# A nanobody against a Helicobacter DUF493 protein

The chain of this Helicobacter DUF493 domain-containing protein ends in a leucine, and side chains from the nanobody's framework and all three CDRs gather around it. No assay stands behind what follows: every structure and every effect on binding is a model's prediction.

Target sequence: MQEIEGKPQIDYPTQWEYRIIGKDKKELEEIVKGIFPSSYTLKDGNTSHGGKFVSIVVSTEVASEEERNELFAKLKNHPHISMVL

Starting nanobody: EVQLVESGGGVVQPGGSLRLSCAASGSVSSDNTMAWYRQAPGKQRELVALINDKDETFSADSVKGRFTISRVNAKDTVYLQMNSLRPEDTALYYCYMVDARGIKVDHYWGQGTLVTVSS

Computed backbone of the complex, before any changes:
Amino acid sequence: MQEIEGKPQIDYPTQWEYRIIGKDKKELEEIVKGIFPSSYTLKDGNTSHGGKFVSIVVSTEVASEEERNELFAKLKNHPHISMVL
Amino acid sequence: EVQLVESGGGVVQPGGSLRLSCAASGSVSSDNTMAWYRQAPGKQRELVALINDKDETFSADSVKGRFTISRVNAKDTVYLQMNSLRPEDTALYYCYMVDARGIKVDHYWGQGTLVTVSS
Repeated sequence: MQEIEGKPQIDYPTQWEYRIIGKDKKELEEIVKGIFPSSYTLKDGNTSHGGKFVSIVVSTEVASEEERNELFAKLKNHPHISMVL
Repeated sequence: EVQLVESGGGVVQPGGSLRLSCAASGSVSSDNTMAWYRQAPGKQRELVALINDKDETFSADSVKGRFTISRVNAKDTVYLQMNSLRPEDTALYYCYMVDARGIKVDHYWGQGTLVTVSS
């Protein structure tokens, strides 16, 4: 996706990345398994806030803005996910 | 719609400090997360710091203890205080927002502000 100032126009389907932050990497991976469709990939975020937090990046194909937003909401509302981008 | 405008970039010596600002204009919800990303030449864009709707913050290990993200009460301006700058911090710094409105989630990028750390 070419990076464009402002709100990017998105043609679907597209690959979309979510960055999620929590306290335990294994737990984040299990949460993602429960929320995401069967096809996704994970990358370590490789960031830590003094060892208190871990980050992973989840990439999946989303078929629509509605699906992209639904996945965001499921992540954001999960009690063991501290932050999502 | 929201527009993000960064400012505060410039040239600074190693060990110096800069403060970046990002002002959001337009209709911004109270349920937003703002972040700073950076992209150095030849590298992929990376997350530097973020602040969520509850003012909780996260920063990358590469800048831990040196950079602090903060937000003013109106939640429409975010700052990045950068201390103890190093040449490897040289990059184009981008403001980013995820703005949630009920079921609608919008993502916005600023134009970027250049930070150069050189002797």

Numbering is sequential along each chain and follows no antibody scheme. The terminal leucine is target Leu85, enclosed by binder Thr33, Ala35, Tyr37, Leu47, Leu50, Tyr96 and Val98. To one side, CDR2 lies over target strand residues including Ile21, Thr47 and Met83. To the other, CDR3 meets the helix bearing target Asn69 and Phe72. Each mutant is built on, and compared with, the best design so far, called the incumbent.

## Phe58→Val and His107→Asp

The mutant carrying Phe58→Val and His107→Asp is inferior by the score. In the incumbent, Phe58 of CDR2 covers target Ile21, Thr47, Phe53 and Met83, while His107 of CDR3 rests against target Trp16. The mutant cannot be placed reliably on the target. Lost nonpolar surface or a new charge beside the tryptophan could be responsible.

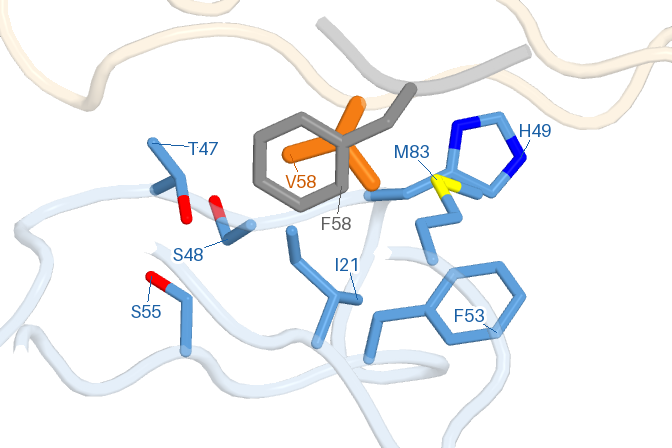
Phe58→Val near target Ile21, Thr47 and Phe53, with the old side chain gray, the new one orange and target residues blue. The close-ups each come from a single predicted structure, whose polar contacts are dashed; the text counts only contacts that most of the models share.

## Phe58→Ser and Val105→Asp

Together, Phe58→Ser and Val105→Asp are expected to hurt greatly, and the binding mode becomes uncertain. Val105 of CDR3 normally lies against target Asn69 and Phe72, its backbone hydrogen-bonded to target Arg68. A carboxylate probably suits that aromatic neighbor poorly, although the loss of the Phe58 ring may also contribute.

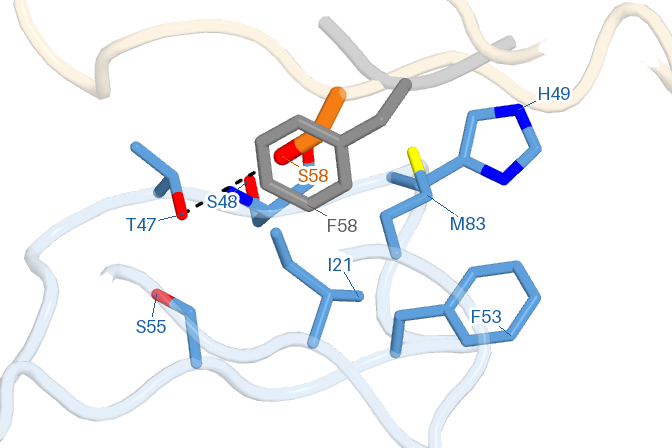
Phe58→Ser beside target Ile21, Phe53 and Met83.

## Phe58→Tyr

Phe58→Tyr leaves the score about level, so the incumbent stays. Tyrosine keeps target Ile21, Phe53 and Met83 and trades Thr47 for Ser48 and Ser55. Elsewhere, binder Lys104 gains a salt bridge to target Glu65 and binder Trp109 reaches target Pro8, with no net benefit.

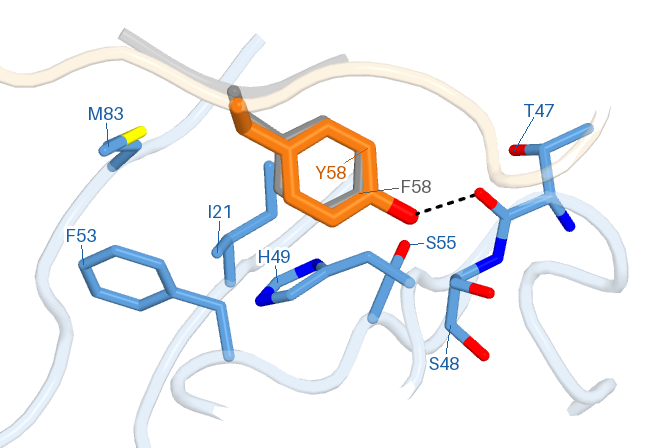
Phe58→Tyr among target Ile21, Ser48, Phe53 and Ser55.

## Phe58→Ile and Tyr96→Phe

Combining Phe58→Ile with Tyr96→Phe makes little predicted difference, and neither is kept. Isoleucine retains only target Ile21 and Phe53, while binder Asn52 takes up contact with target Met83. Phe96 meets target Leu85 as the tyrosine does. An aromatic ring at position 58 thus appears dispensable.

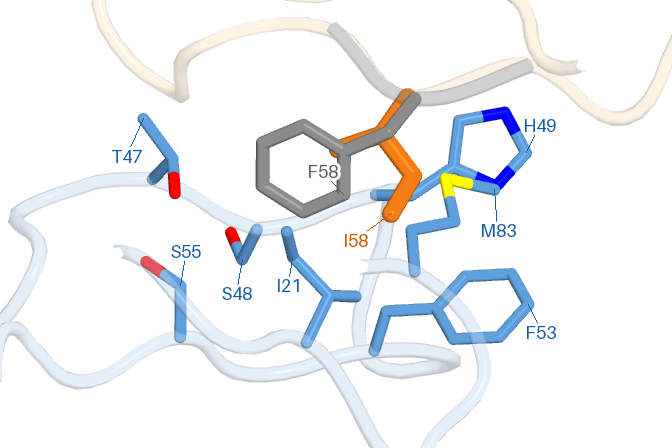
Phe58→Ile next to target Ile21 and Phe53.

## Leu50→Met, Val105→Ala and Tyr108→Pro

With Leu50→Met, Val105→Ala and Tyr108→Pro, the mutant is inferior by the score. Met50 preserves the leucine's contacts with target Ile21, Met83 and Leu85. Ala105, however, loses its hold on the helix, and Pro108 gives up the tyrosine's contacts with target Gly6 and Lys7. Binder Trp109 also loses its backbone hydrogen bond to target Gly6, so a loosened CDR3 is the likelier cause.

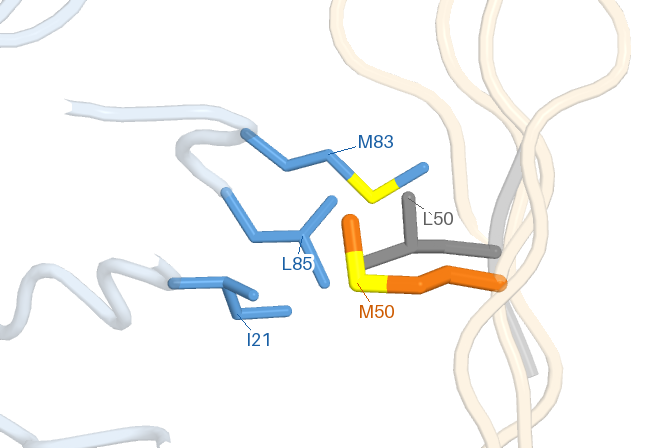
Leu50→Met with target Ile21, Met83 and Leu85.

## Phe58→Asn

On its own, Phe58→Asn is expected to help, and this mutant becomes the incumbent. Asparagine leaves target Phe53 and Met83 but stays against Ile21 and Thr47, and it hydrogen-bonds to Thr47 and the backbone of Ser48. Binder Asn52 picks up target Met83. The amide seems to satisfy polar groups on the strand that a phenyl ring can only cover.

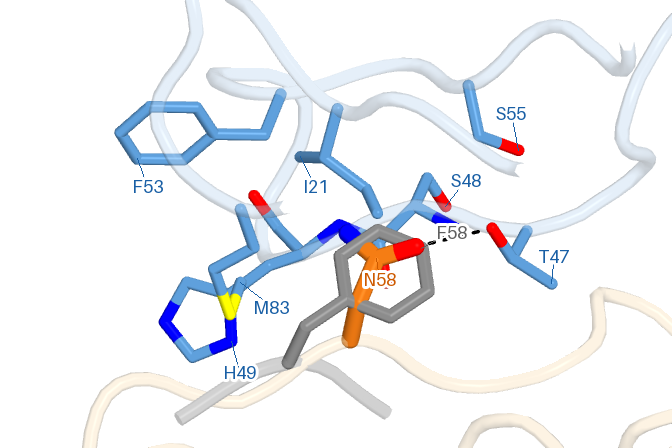
Phe58→Asn beside target Ile21, Thr47 and Ser48.

## Asn58→Thr, Ser59→Tyr and His107→Asp

The combination of Asn58→Thr, Ser59→Tyr and His107→Asp is far inferior by the score, and no dependable complex emerges. It removes the amide, enlarges a residue whose backbone pairs with target Ser48, and puts a charge beside target Trp16. Both mutants with Asp107 lack a reliable placement, which casts suspicion on that change without isolating it.

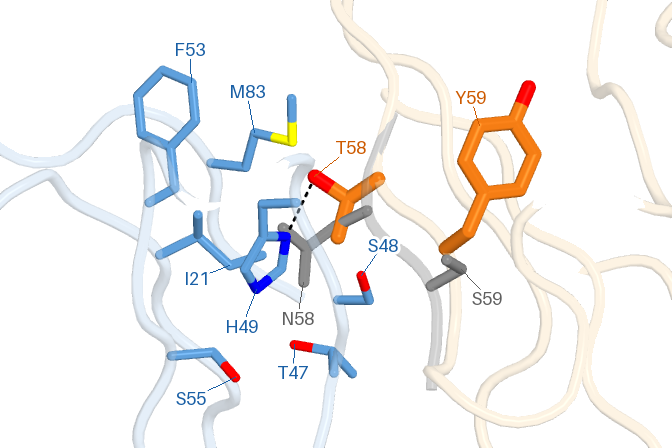
Asn58→Thr and Ser59→Tyr near target Thr47, Ser48 and His49.

## Asn58→Asp, Ile103→Phe and Tyr108→His

Introducing Asn58→Asp, Ile103→Phe and Tyr108→His is expected to hurt severely. Aspartate resembles asparagine in shape, but its side chain cannot donate a hydrogen bond; it loses the bonds to the strand and only grazes target Ser48 and Phe53. Phe103 loses the backbone bond to target Asn69, His108 leaves target Lys7, and binder Trp109 parts from target Gly6. Both flanks suffer, so no single change can be blamed.

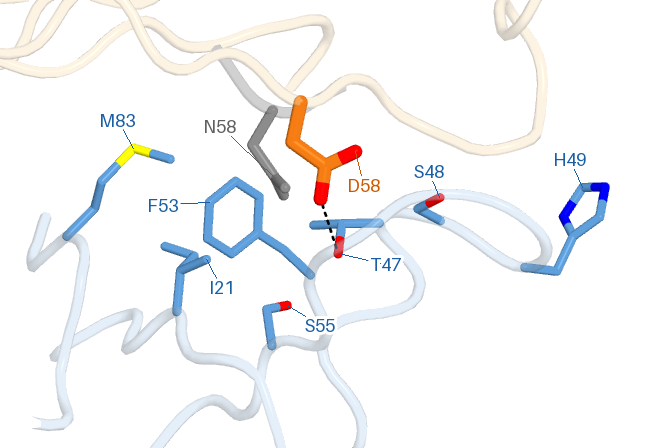
Asn58→Asp near target Thr47, Ser48 and Phe53.

## Thr57→Ile and Ala100→Val

Thr57→Ile with Ala100→Val is superior by the score, and both changes are carried forward. In CDR2, Ile57 replaces the threonine's hydrogen bonds to target His49 with nonpolar contact. In CDR3, Val100 settles against target Phe72 and Lys76, which alanine scarcely reaches. Added hydrophobic contact plausibly outweighs the lost bonds, including that from the backbone of binder Ile103 to target Asn69, but the credit cannot be divided.

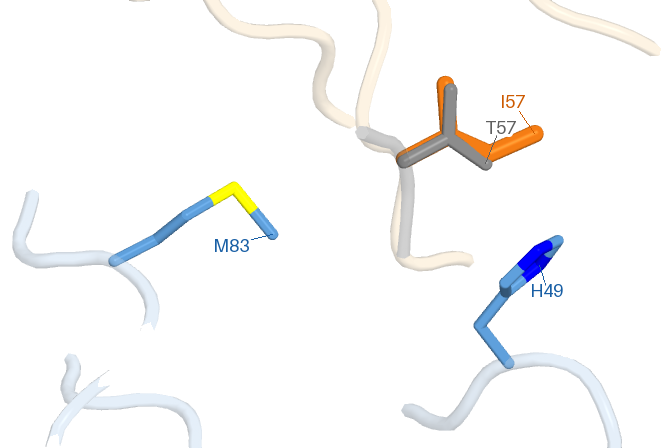
Thr57→Ile with target His49 and Met83.

## Thr33→Tyr, Glu56→Leu and Lys104→Tyr

The mutant with Thr33→Tyr, Glu56→Leu and Lys104→Tyr is far inferior by the score. Tyr33 adds target Met83 to its Leu85 contact, and Leu56 extends from target Met83 to Phe53 and Ser82. Tyr104 removes a positive charge near target Lys7 and brushes Asn69. These contacts look favorable and do not explain the result. Crowding is one possibility, since binder Lys64 loses its hydrogen bond to target Ser48 and binder Leu47 leaves target Thr47.

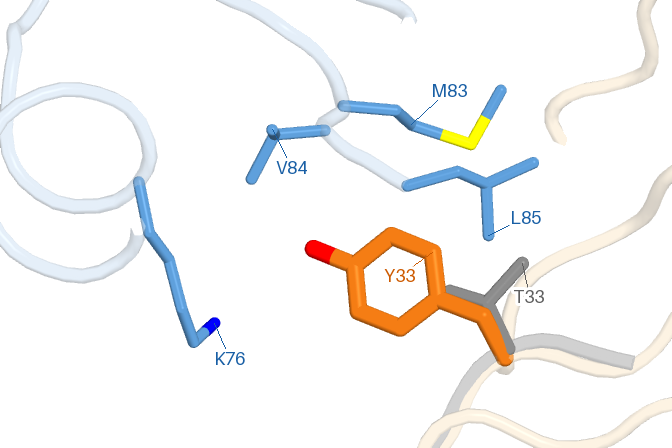
Thr33→Tyr near target Met83 and Leu85.

## Glu56→Gly, Asp99→Asn and His107→Ile

Glu56→Gly, Asp99→Asn and His107→Ile are jointly expected to help, and all enter the incumbent. Gly56 nearly gives up the glutamate's contact with target Met83, and position 99 has no lasting partner before or after. Ile107 keeps target Trp16 and adds Pro8, both natural neighbors for an aliphatic side chain. Elsewhere, binder Glu1 forms a salt bridge with target Lys7, and binder Tyr37 and Asp61 meet target Leu85 and Asn46, respectively. Ile107 offers the most direct explanation, though removing the acidic side chains may also matter.

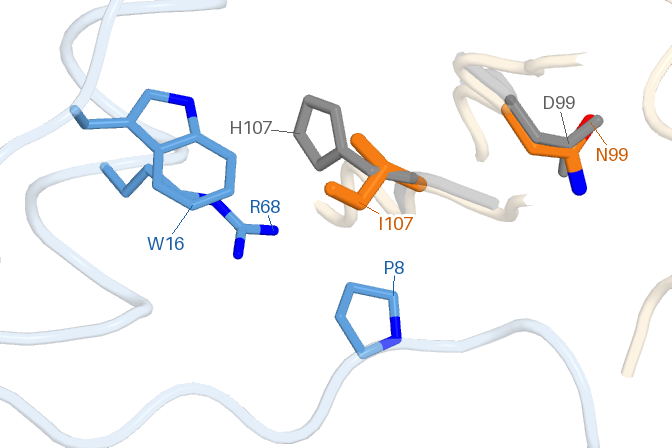
His107→Ile and Asp99→Asn with target Pro8, Trp16 and Arg68.

## Tyr96→Phe

Made alone, Tyr96→Phe is neutral by the score and is not adopted. Either ring lies against target Leu85, suggesting that the hydroxyl contributes little.

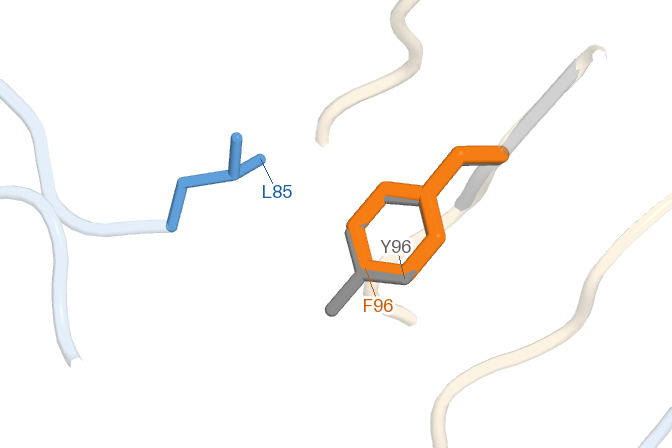
Tyr96→Phe beside target Leu85.

## Ser59→His, Val100→Trp and Val105→Gln

As a set, Ser59→His, Val100→Trp and Val105→Gln are expected to hurt. His59 keeps the backbone pairing with target Ser48, and Trp100 adds target Ala73 to Phe72 and Lys76. Gln105 gains hydrogen bonds to target Arg68 and Asn69 while remaining against Phe72. The richer contacts do not account for the decline, though the helix may simply fit compact valines better.

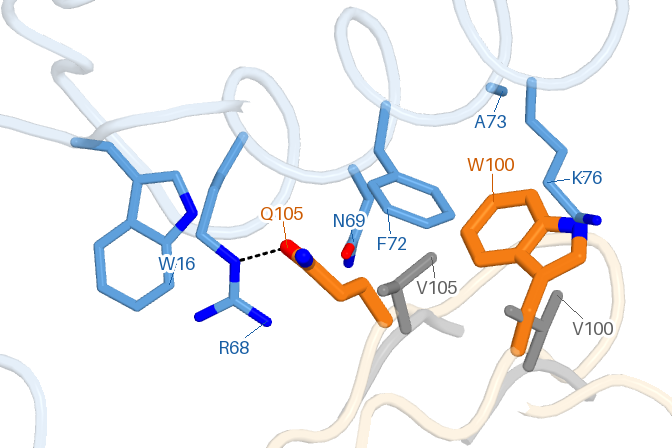
Val105→Gln and Val100→Trp along target Arg68, Asn69, Phe72 and Lys76.

## Thr33→Val and Ile103→Thr

Thr33→Val plus Ile103→Thr scores about even with the incumbent, which is retained. Valine has nearly the shape of threonine and likewise touches target Leu85. Thr103 restores the backbone bond to target Asn69, while binder Leu47 slips off target Leu85. These shifts may be minor, or they may cancel.

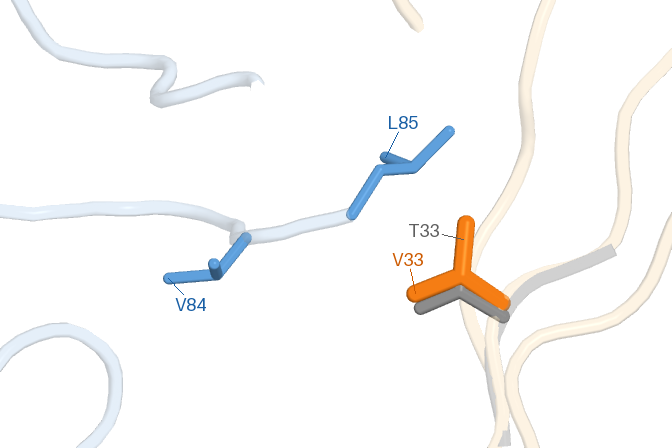
Thr33→Val next to target Val84 and Leu85.

## Lys104→Leu and Val105→Met

Pairing Lys104→Leu with Val105→Met gives a mutant far inferior by the score. Position 104 only skims target Asn69 in either form, and Met105 makes broader contact with the helix than valine does. The losses lie farther away: binder Glu1 parts from target Lys7, Ile57 from target His49, and Asn58 from the backbone of target Ser48. The longer side chain may shift the whole nanobody, but losing the lysine could also matter.

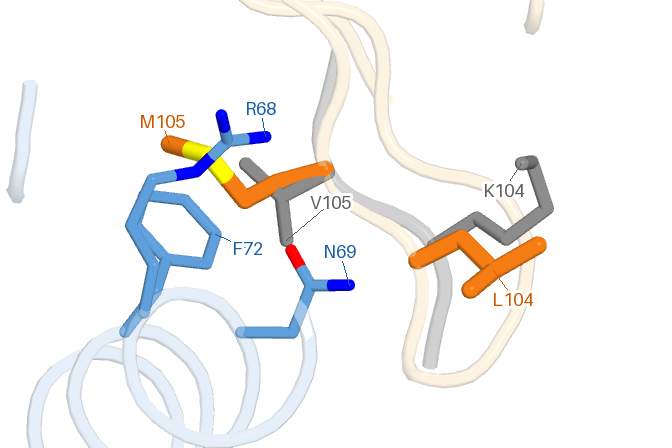
Val105→Met and Lys104→Leu near target Arg68, Asn69 and Phe72.

## Asn52→Phe, Gly56→Ser and Tyr96→Gln

Taken together, Asn52→Phe, Gly56→Ser and Tyr96→Gln are expected to hurt badly. Despite its size, Phe52 makes less contact with target Met83 than asparagine does, while Ser56 makes more than glycine. Gln96 hardly reaches target Leu85, and binder Tyr37 loses that residue too. Binder Glu1 and Asp61 also lose contacts, with target Lys7 and Asn46. Since phenylalanine is tolerated at position 96, losing the ring is a plausible cause, though it is not isolated.

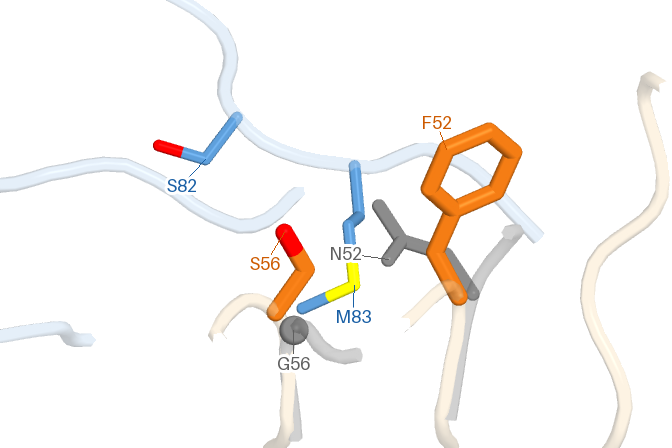
Asn52→Phe and Gly56→Ser beside target Ser82 and Met83.

## The final design

The best design overall carries Glu56→Gly, Thr57→Ile, Phe58→Asn, Asp99→Asn, Ala100→Val and His107→Ile. It is far superior to the starting nanobody by the score, and its interface is predicted with confidence.

Final nanobody: EVQLVESGGGVVQPGGSLRLSCAASGSVSSDNTMAWYRQAPGKQRELVALINDKDGINSADSVKGRFTISRVNAKDTVYLQMNSLRPEDTALYYCYMVNVRGIKVDIYWGQGTLVTVSS

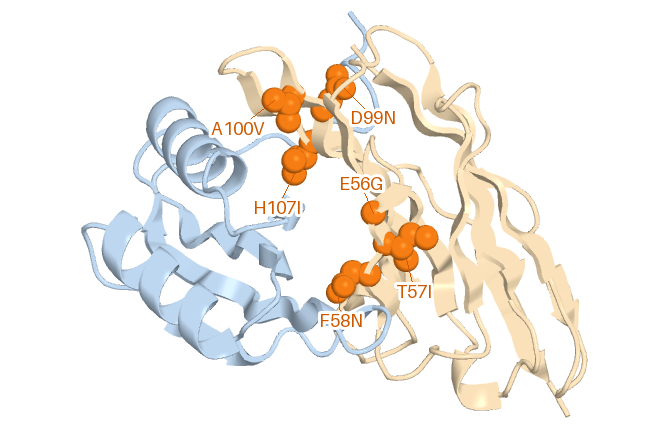
The final complex, with the target pale blue, the binder pale orange and the side chains that differ from the start as orange spheres.

## What this target wants from a binder

The predictions favor a largely nonpolar enclosure for target Leu85, built from binder Tyr37, Leu47, Leu50 and Val98, with tyrosine or phenylalanine at 96 and a small branched residue at 33. Along target Thr47 to His49, they favor asparagine at binder position 58, the only gain traced to a single change, flanked by Ile57 and the backbone pairing of Ser59.

On the other side, the favored design sets compact valines at 100 and 105 against target Phe72, and isoleucine at 107 against target Pro8 and Trp16. Binder Tyr108 lies on target Lys7, and the backbone of Trp109 bonds to target Gly6. Salt bridges join binder Glu1 and Asp106 to target Lys7, and binder Asp31 to target Lys76.

The changes to avoid are less certain, because all come from combined mutants. The predictions disfavor aspartate at 58, 105 or 107, glutamine at 96, bulky rings at 33, 52 or 100, and the tested replacements of Lys104, Val105 and Tyr108. Extra contacts from a larger side chain often accompany a poorer score, so the predictions favor modest additions that leave the surrounding interface intact.